Target, DUF960 domain-containing protein from Listeriaceae: MAKSKLFCHGKRRESHKMPPKYRTRAIDAEIPFEIQDILWQLFTILKQSQKPIDYLHVFELSIEPETQRQTIYHRQEVPAYKKTVHATLTTTKPIHHTIWIIEEADYLMMLFPSDY
Starting antibody design, heavy chain (HC) and light chain (LC), each numbered sequentially: VH: EVKLVESGGGLVKPGGSLKLSCAASGFTLGDKRPSWVRQTPEKRLEWVVSILPDGAASYLDSVKGRFTVSRDNARNILYLQMTSLRSEDTAMYFCARRRIRLTSRSRLMFVWGAGTSVTVSS VL: DVLMTQTPLSLPVSLGDQASISCRSSQTLLSYFGNNYLDWFLQKPGQSPKLLIYKASNRASGVPDRFSGSGSGTDFTLKISRVEAEDLGVYYCFQSLTAPWTFGGGTKLEIK

This is the structural model for those sequences.
């Protein structure tokens, strides 16, 4: 059984504070921290720019053929939002994956669709 | 189809122990978060325990230290080990899963088993 | 722990009446994302609870549109516009924002 990393500290949650962040064992094993951090940054940017935001955020990671840069397509359905970002990675190679961030009531979870 | 089947209930004396099982089909437990819920004879519903994503368990205060949840992912079974049982633990115990469906729109799904009965009586 | 208070405890009705059930929480159920984590269940005798409403106002699959939920924060209401015999049973509100998750005490909808 996999344990998520230690972003949860077990504190009582207030409505204005970021809830604890978790990731699945599969994310921990397969996705470099540099990329995980970028996904959390993209999520946070959207959260700060609008309210309400969707409970499900989809990140489609691909490799730009010409430049070999990390392309990340971030979307949610309600309210509608989509944005493509091209990231220059410093410590990792670009990857191809679909990754989700979901709201579970008192925490956030980064996971692969197959983890759900 | 997602299905949850509970077993292991019975009659036990105060201070005794029981181990409940929840067999899952239609999905693989792994990191997924089924929970134990109980319904008392007075028809109150109580959320007994769930497994958090990091593997930690969140317990109802009145059972903390006496109940332990565990998983056997190879057999796809969730367990509830109950010790130091008290009369107030008498209830129907359900295995339940709260899940948001994998669609473009939010849709919550609760799956409940039929329950297994636990009676703590001298 | 979040205390969930339902009123009334018993609600006798005639078929075709409107029914209204209240649920109040001791803490806000509004999440970081602005969602209310308040669900409503119906339990009929000998059955497991079945989901009716989630996130305060969204009907679960297969739930008739005579059921509606409203409210935000700490005060929530379930309404049934025209009660039918199949609606009889015990209704529970449930919060899933703050662990431990907690239920209301239930409201029995029954025939006068």

All structures and binding changes described here are a computational model's predictions, not laboratory observations.

## Trial 1: CDR-L1 and CDR-L3

Each variant is compared with the template, the best design so far; here that is the starting design. This one carries LC Y32H + F33P + Y37P + L97F. Its computed binding goes down.

In the template, LC Y32 lies against target K17, M18, P19 and K47. LC F33 fills a patch formed by F43, I53, Y55, E103 and L108, while LC Y37 hydrogen-bonds to E103 and packs on E103 and A105. LC L97 only grazes A105 and D106. The model places none of the four replacements with confidence. A likely reason is the loss of aromatic surface at LC 33 and LC 37, since proline offers none. The template stays as it was.

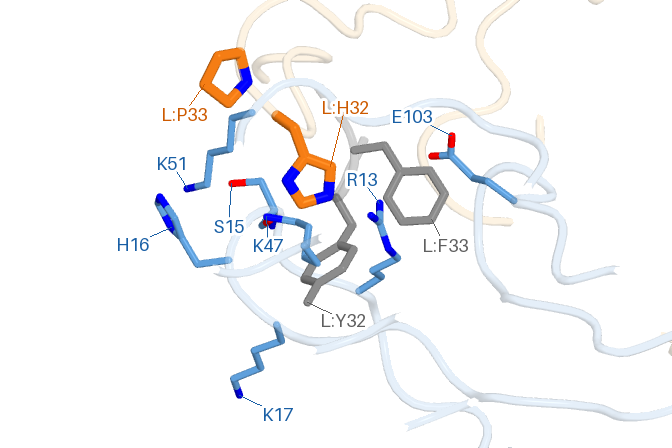
LC F33P and Y32H near target residues H16, K17, K47 and E103, with the old side chains in gray, the new ones in orange and the target in blue. These views use one predicted model apiece and draw its polar contacts as dashes; the text goes by what most predictions agree on, which may be fewer bonds.

## Trial 2: CDR-H3 and CDR-L3

The mutations are HC R98K + S106P + F110Y and LC S96G. Together they are predicted to be strongly beneficial, and this variant becomes the template.

HC R98 made only slight contact with target E104; K98 forms a salt bridge with it and also packs on Y116. HC 106 shifts from Y55, touched by the serine, to L56, touched by the proline. HC 110 has no steady target contact before or after, and LC 96 grazes A105 either way. Elsewhere, HC I100 gains packing on L56, HC R105 gains a salt bridge with E77, and LC Y54 gains a hydrogen bond to Y55, while HC R33 loses its packing on Y107. The new pairing of opposite charges at HC 98 may contribute, but the four mutations are not separated.

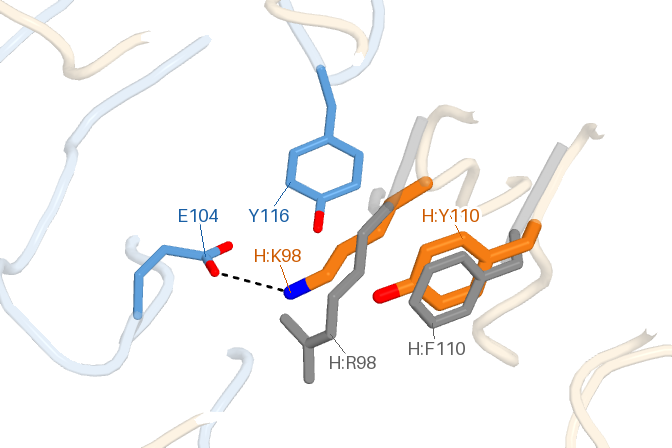
HC R98K and F110Y, with target residues E104 and Y116.

## Trial 3: all three HC loops and CDR-L1

Next come HC D54W + R97W + S104E and LC Y32F. Predicted affinity decreases, so the template is kept.

HC W54 gains packing on target Y22, and W97 keeps the side-chain hydrogen bond to the backbone of Y116 that R97 made. HC S104 grazed R75, but E104 finds no steady contact. LC F32 still packs on H16, K17, M18, P19 and K47, though it loses the contacts with S15 and the hydrogen bond to K47. Farther away, HC K98 loses Y116, HC R107 loses its salt bridge with E77, and LC Y54 loses its hydrogen bond to Y55. These scattered losses may outweigh the tryptophan's new packing; which mutation causes them is unclear.

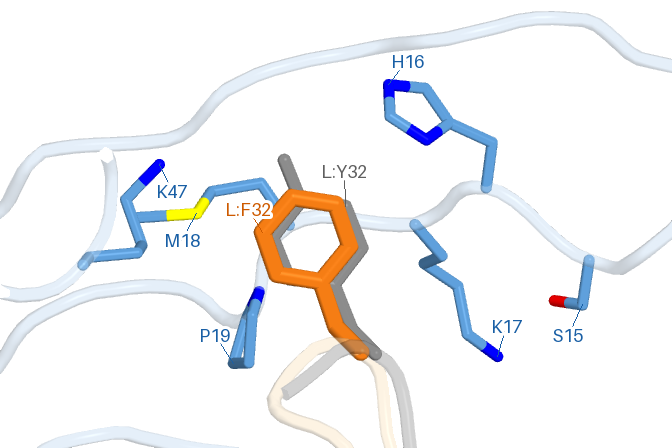
LC Y32F, with target residues H16, K17, M18, P19 and K47.

## Trial 4: CDR-H1, CDR-H2 and CDR-H3

This variant combines HC D31E + A56S + I100L, and it ranks lower than the template in the predictions. Nothing is carried forward.

HC D31 barely reached target T24 and R25, and E31 has no steady contact at all. HC 56 touches nothing steadily in either form. HC L100 keeps the packing on W100 and Y116 but loses L56. These changes are small, and the contacts do not clearly explain the result.

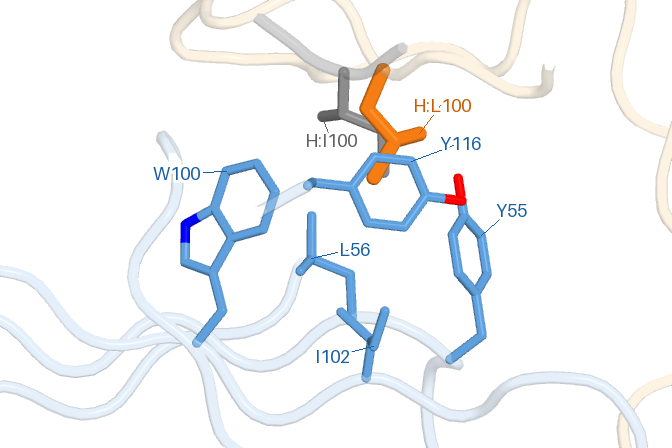
HC I100L, with target residues L56, W100 and Y116.

## Trial 5: CDR-H3 and CDR-L1

HC I100L returns, now with HC R101G and LC Y32F. This time computed binding goes up, and the variant becomes the template.

HC L100 again gives up target L56 while holding W100 and Y116, so that loss alone need not be harmful. LC F32 again keeps its packing from H16 to P19 and on K47 without the tyrosine's hydrogen bond. HC R101 had no steady contact; G101 just touches W100. Nearby, the backbone of HC S104 gains a hydrogen bond to R75, HC P106 gains packing on W100, and LC L97 gains packing on A105, while HC L102 leaves W100. R101G is the only mutation not tried before, but the trial does not isolate its effect.

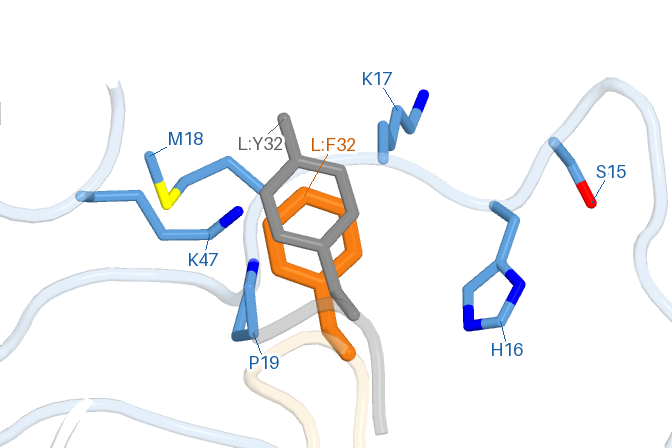
LC Y32F, with target residues H16, K17, M18, P19 and K47.

## Trial 6: CDR-H2, CDR-H3 and CDR-L3

Here the mutations are HC P53D + R99V + S104D and LC G96R. They are predicted to be strongly deleterious as a set, and the template does not change.

HC P53 packs on target Y22, Y107 and M109. The backbone of HC S104 hydrogen-bonds to R75, while HC R99 and LC G96 only graze Y116 and A105. None of the new side chains is placed with confidence. One plausible cause is the charged aspartate at HC 53, which suits a mostly hydrophobic patch poorly.

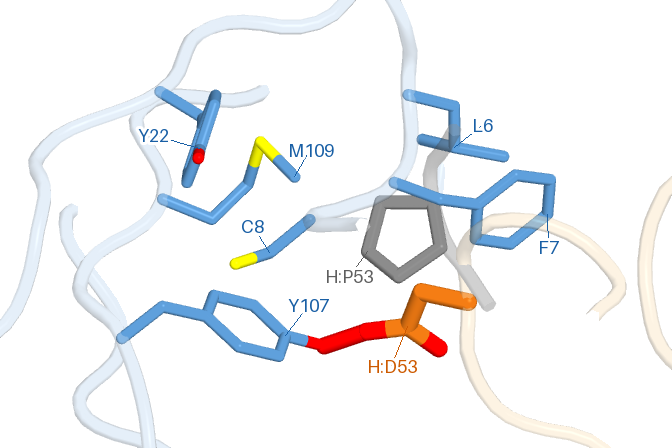
HC P53D, with target residues Y22, Y107 and M109.

## Trial 7: CDR-H1 and CDR-H2

HC D31E is tried again, joined by HC P34L + S58K. The variant ranks higher in the predictions and is the new template.

HC E31 now packs on target T24 and R25, forms a salt bridge with R25 and hydrogen-bonds to its backbone. HC K58 makes a salt bridge with D106, where S58 had no steady contact, and HC R33 gains one with D106 too. HC 34 touches nothing steadily before or after. Some contacts disappear: HC P53 with Y22, LC L97 with A105, and a hydrogen bond from LC Y37 to the backbone of E103. The added opposite-charge pairs probably help, though D31E did not bring its pair in trial 4.

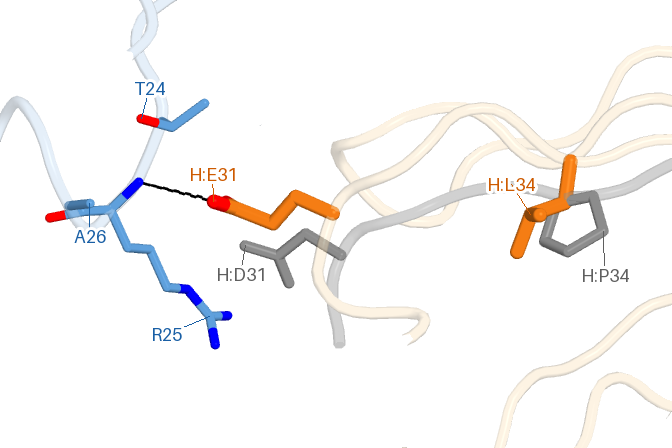
HC D31E and P34L, with target residues T24 and R25.

## Trial 8: CDR-H1, CDR-H3 and CDR-L1

The set is HC R33Y + G101A and LC F32R. Predicted affinity decreases sharply, and the template stands.

HC R33 held a salt bridge with target D106 and a hydrogen bond to Y107; Y33 barely touches Y107. HC A101 loses the slight contact with W100. LC R32 hydrogen-bonds to the backbone of K17 and keeps P19, but gives up packing on H16, M18 and K47. Charge offers a likely reason: a positive group is lost opposite D106, and another is added near K17 and K47.

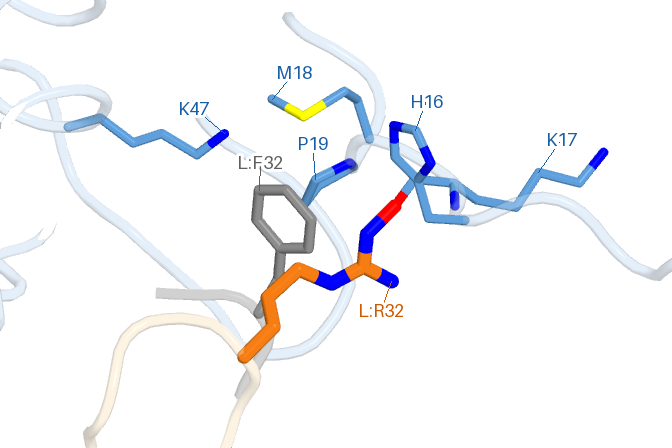
LC F32R, with target residues H16, K17, M18, P19 and K47.

## Trial 9: CDR-H3 and CDR-L1

HC R107Y + L108R are combined with LC F32Y + Y37F. Computed binding goes down by a large margin; the template is retained.

HC Y107 loses the arginine's salt bridge with target E77, and HC R108 loses the leucine's packing on Y116. LC Y32 packs on the same five residues as F32. LC F37 keeps its packing on E103, E104 and A105 but not the hydrogen bond to E103. HC R33 gains a salt bridge with E104 yet loses its hydrogen bond to Y107. The lost charge pairing with E77 is a reasonable suspect, though not an isolated one.

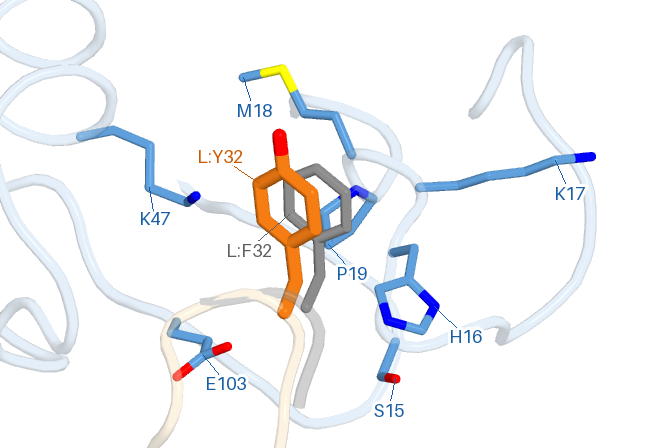
LC F32Y, with target residues H16, K17, M18, P19 and K47.

## Trial 10: CDR-H1, CDR-H2, CDR-H3 and CDR-L1

This variant has HC K32M + K58H + P106F and LC N35M. The combination is predicted to be strongly deleterious, leaving the template in place.

HC M32 still packs on target Y116 but loses the lysine's hydrogen bond to the backbone of S114. HC H58 loses the salt bridge with D106, and HC F106 loses the proline's packing on L56. LC N35 hydrogen-bonds to E103 and to the backbone of I53; M35 instead packs on I53 and D54. The likely problem is that several polar or charged contacts vanish together.

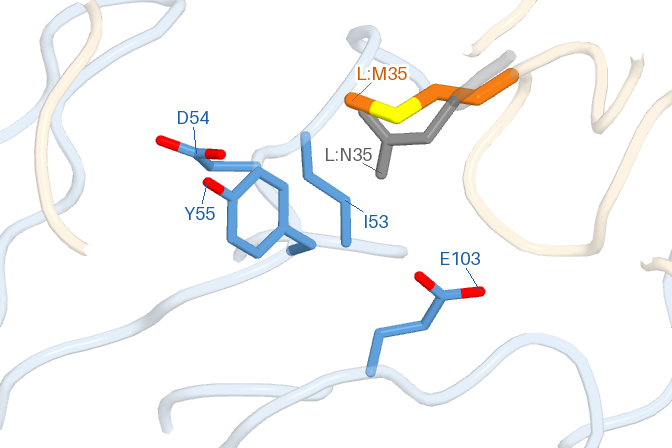
LC N35M, with target residues I53, D54 and E103.

## Trial 11: CDR-H3 and CDR-L1

The mutations are HC L102I + S104E and LC N35Y. The variant ranks far lower in the predictions, and the template is unchanged.

HC L102 packs on target P113, the backbone of HC S104 hydrogen-bonds to R75, and LC N35 hydrogen-bonds to E103 and the backbone of I53. No replacement is placed with confidence. Tyrosine is much larger than asparagine, so it may not fit at LC 35, but the trial cannot single it out.

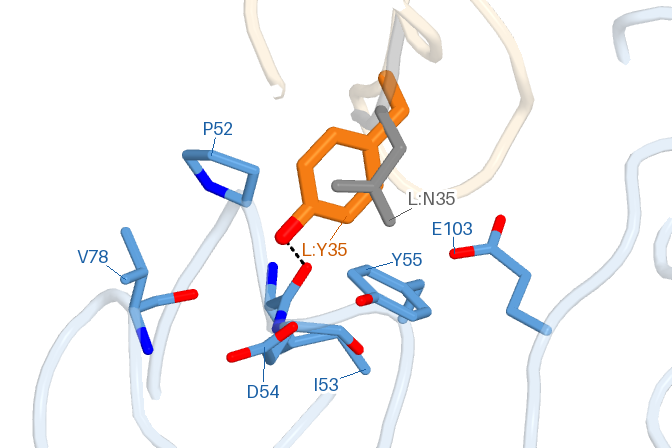
LC N35Y, with target residues I53, D54 and E103.

## Trial 12: CDR-H2, CDR-H3 and the LC framework

HC D54Y + R97W are joined by LC Y54F. Predicted affinity falls steeply, so the template carries on.

HC Y54 gains packing on target A2 and Y22 and hydrogen bonds to the backbone of A2 and R23. HC W97, however, barely touches Y116, whose backbone R97 hydrogen-bonded. LC F54 keeps its packing on Y55 without the tyrosine's hydrogen bond. HC K98 also leaves Y116. The lost polar contacts may cost more than HC Y54 gains.

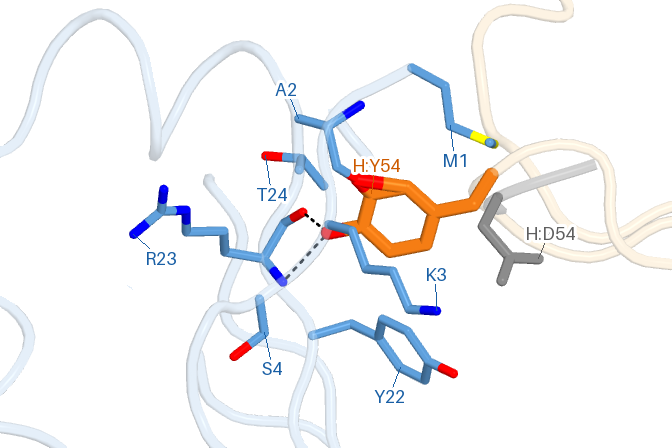
HC D54Y, with target residues A2, Y22 and R23.

## Trial 13: CDR-H1, CDR-H3 and CDR-L1

Now HC R33G + L102M are paired with LC Y37H. Computed binding goes down sharply, and the template remains.

HC R33 supplies the salt bridge with target D106 and the hydrogen bond to Y107. HC L102 packs on P113, and LC Y37 both packs on E103, E104 and A105 and hydrogen-bonds to E103. The new side chains have no reliable placement. Glycine has no side chain to replace the arginine's charge, which probably contributes.

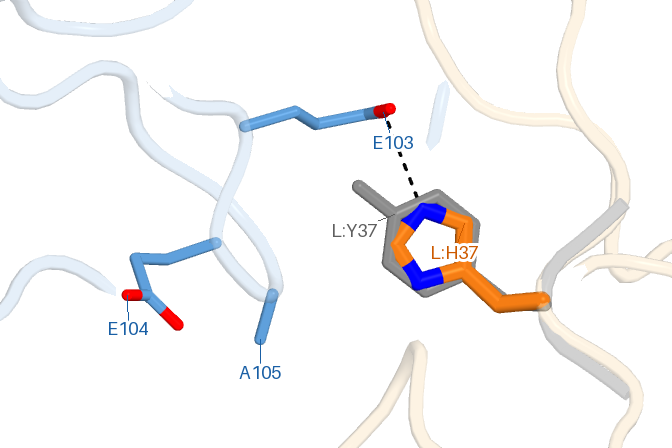
LC Y37H, with target residues E103, E104 and A105.

## Trial 14: CDR-H3 and CDR-L1

The mutations are HC L100A + R107K and LC S31A + F32I. The set is predicted to be strongly deleterious, and the template is kept.

HC L100 packs on target W100 and Y116, HC R107 pairs with E77, LC S31 hydrogen-bonds to E103, and LC F32 covers H16 through P19 and K47. None of the replacements is confidently placed. Loss of size at HC 100 and of aromaticity at LC 32 may both matter.

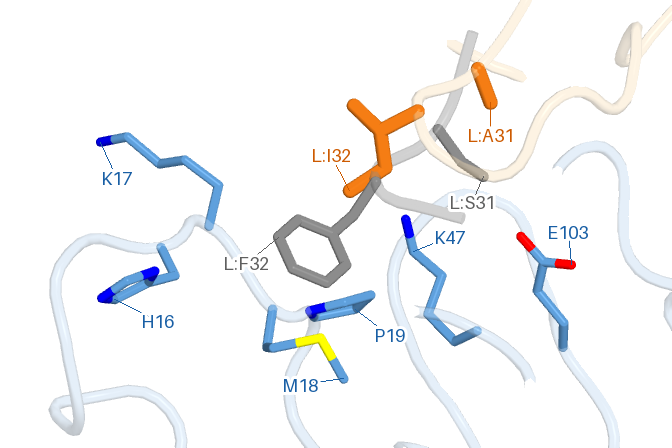
LC F32I and S31A, with target residues H16, K17, M18, P19, K47 and E103.

## The final design

The best design overall is the variant from trial 7, predicted to bind far better than the start.

Final design, HC and LC: VH: EVKLVESGGGLVKPGGSLKLSCAASGFTLGEKRLSWVRQTPEKRLEWVVSILPDGAAKYLDSVKGRFTVSRDNARNILYLQMTSLRSEDTAMYFCARKRLGLTSRPRLMYVWGAGTSVTVSS VL: DVLMTQTPLSLPVSLGDQASISCRSSQTLLSFFGNNYLDWFLQKPGQSPKLLIYKASNRASGVPDRFSGSGSGTDFTLKISRVEAEDLGVYYCFQGLTAPWTFGGGTKLEIK

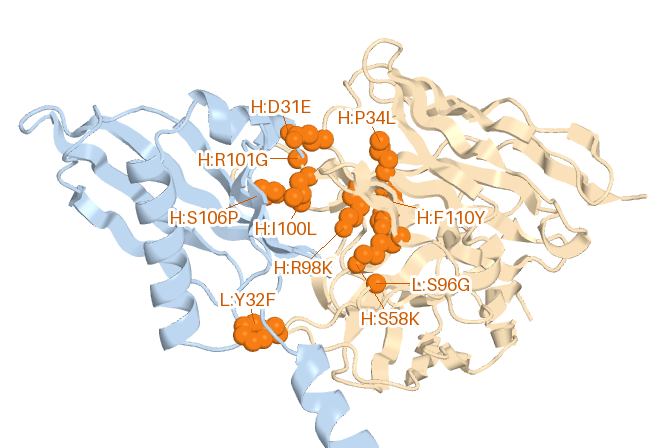
The whole complex, with the target in pale blue, the binder in pale orange and the side chains that differ from the start as orange spheres.

## What this target wants from a binder

The predictions favor charge complementarity on the HC. Positive side chains at HC 33, 58, 98 and 107 face target acids D106, E104 and E77, and variants that remove the charge at 33, 58 or 107 all rank lower. Even R107K sits in a losing set, so charge alone may not suffice there. Glutamate at HC 31 can pair with R25, but it appears in one losing set and one winning one.

They also favor hydrophobic side chains at HC 53, 100, 102 and 108, near Y107, M109, W100, P113 and Y116. Avoid a charge at HC 53 or 108, and treat alanine at HC 100 with caution.

On the LC, aromatic residues suit positions 32, 33 and 37. Phenylalanine at 32 has mixed results, but histidine, arginine and isoleucine appear only in losing sets. At 37, tyrosine's combination of ring and hydrogen bond to E103 looks worth keeping. Asparagine at 35 seems better left alone than enlarged.

Finally, more contact is not always better: large aromatics at HC 54 gain packing on Y22, yet both variants rank lower. Most mutations were tested in groups, so these are leads for single-mutation tests, not settled rules.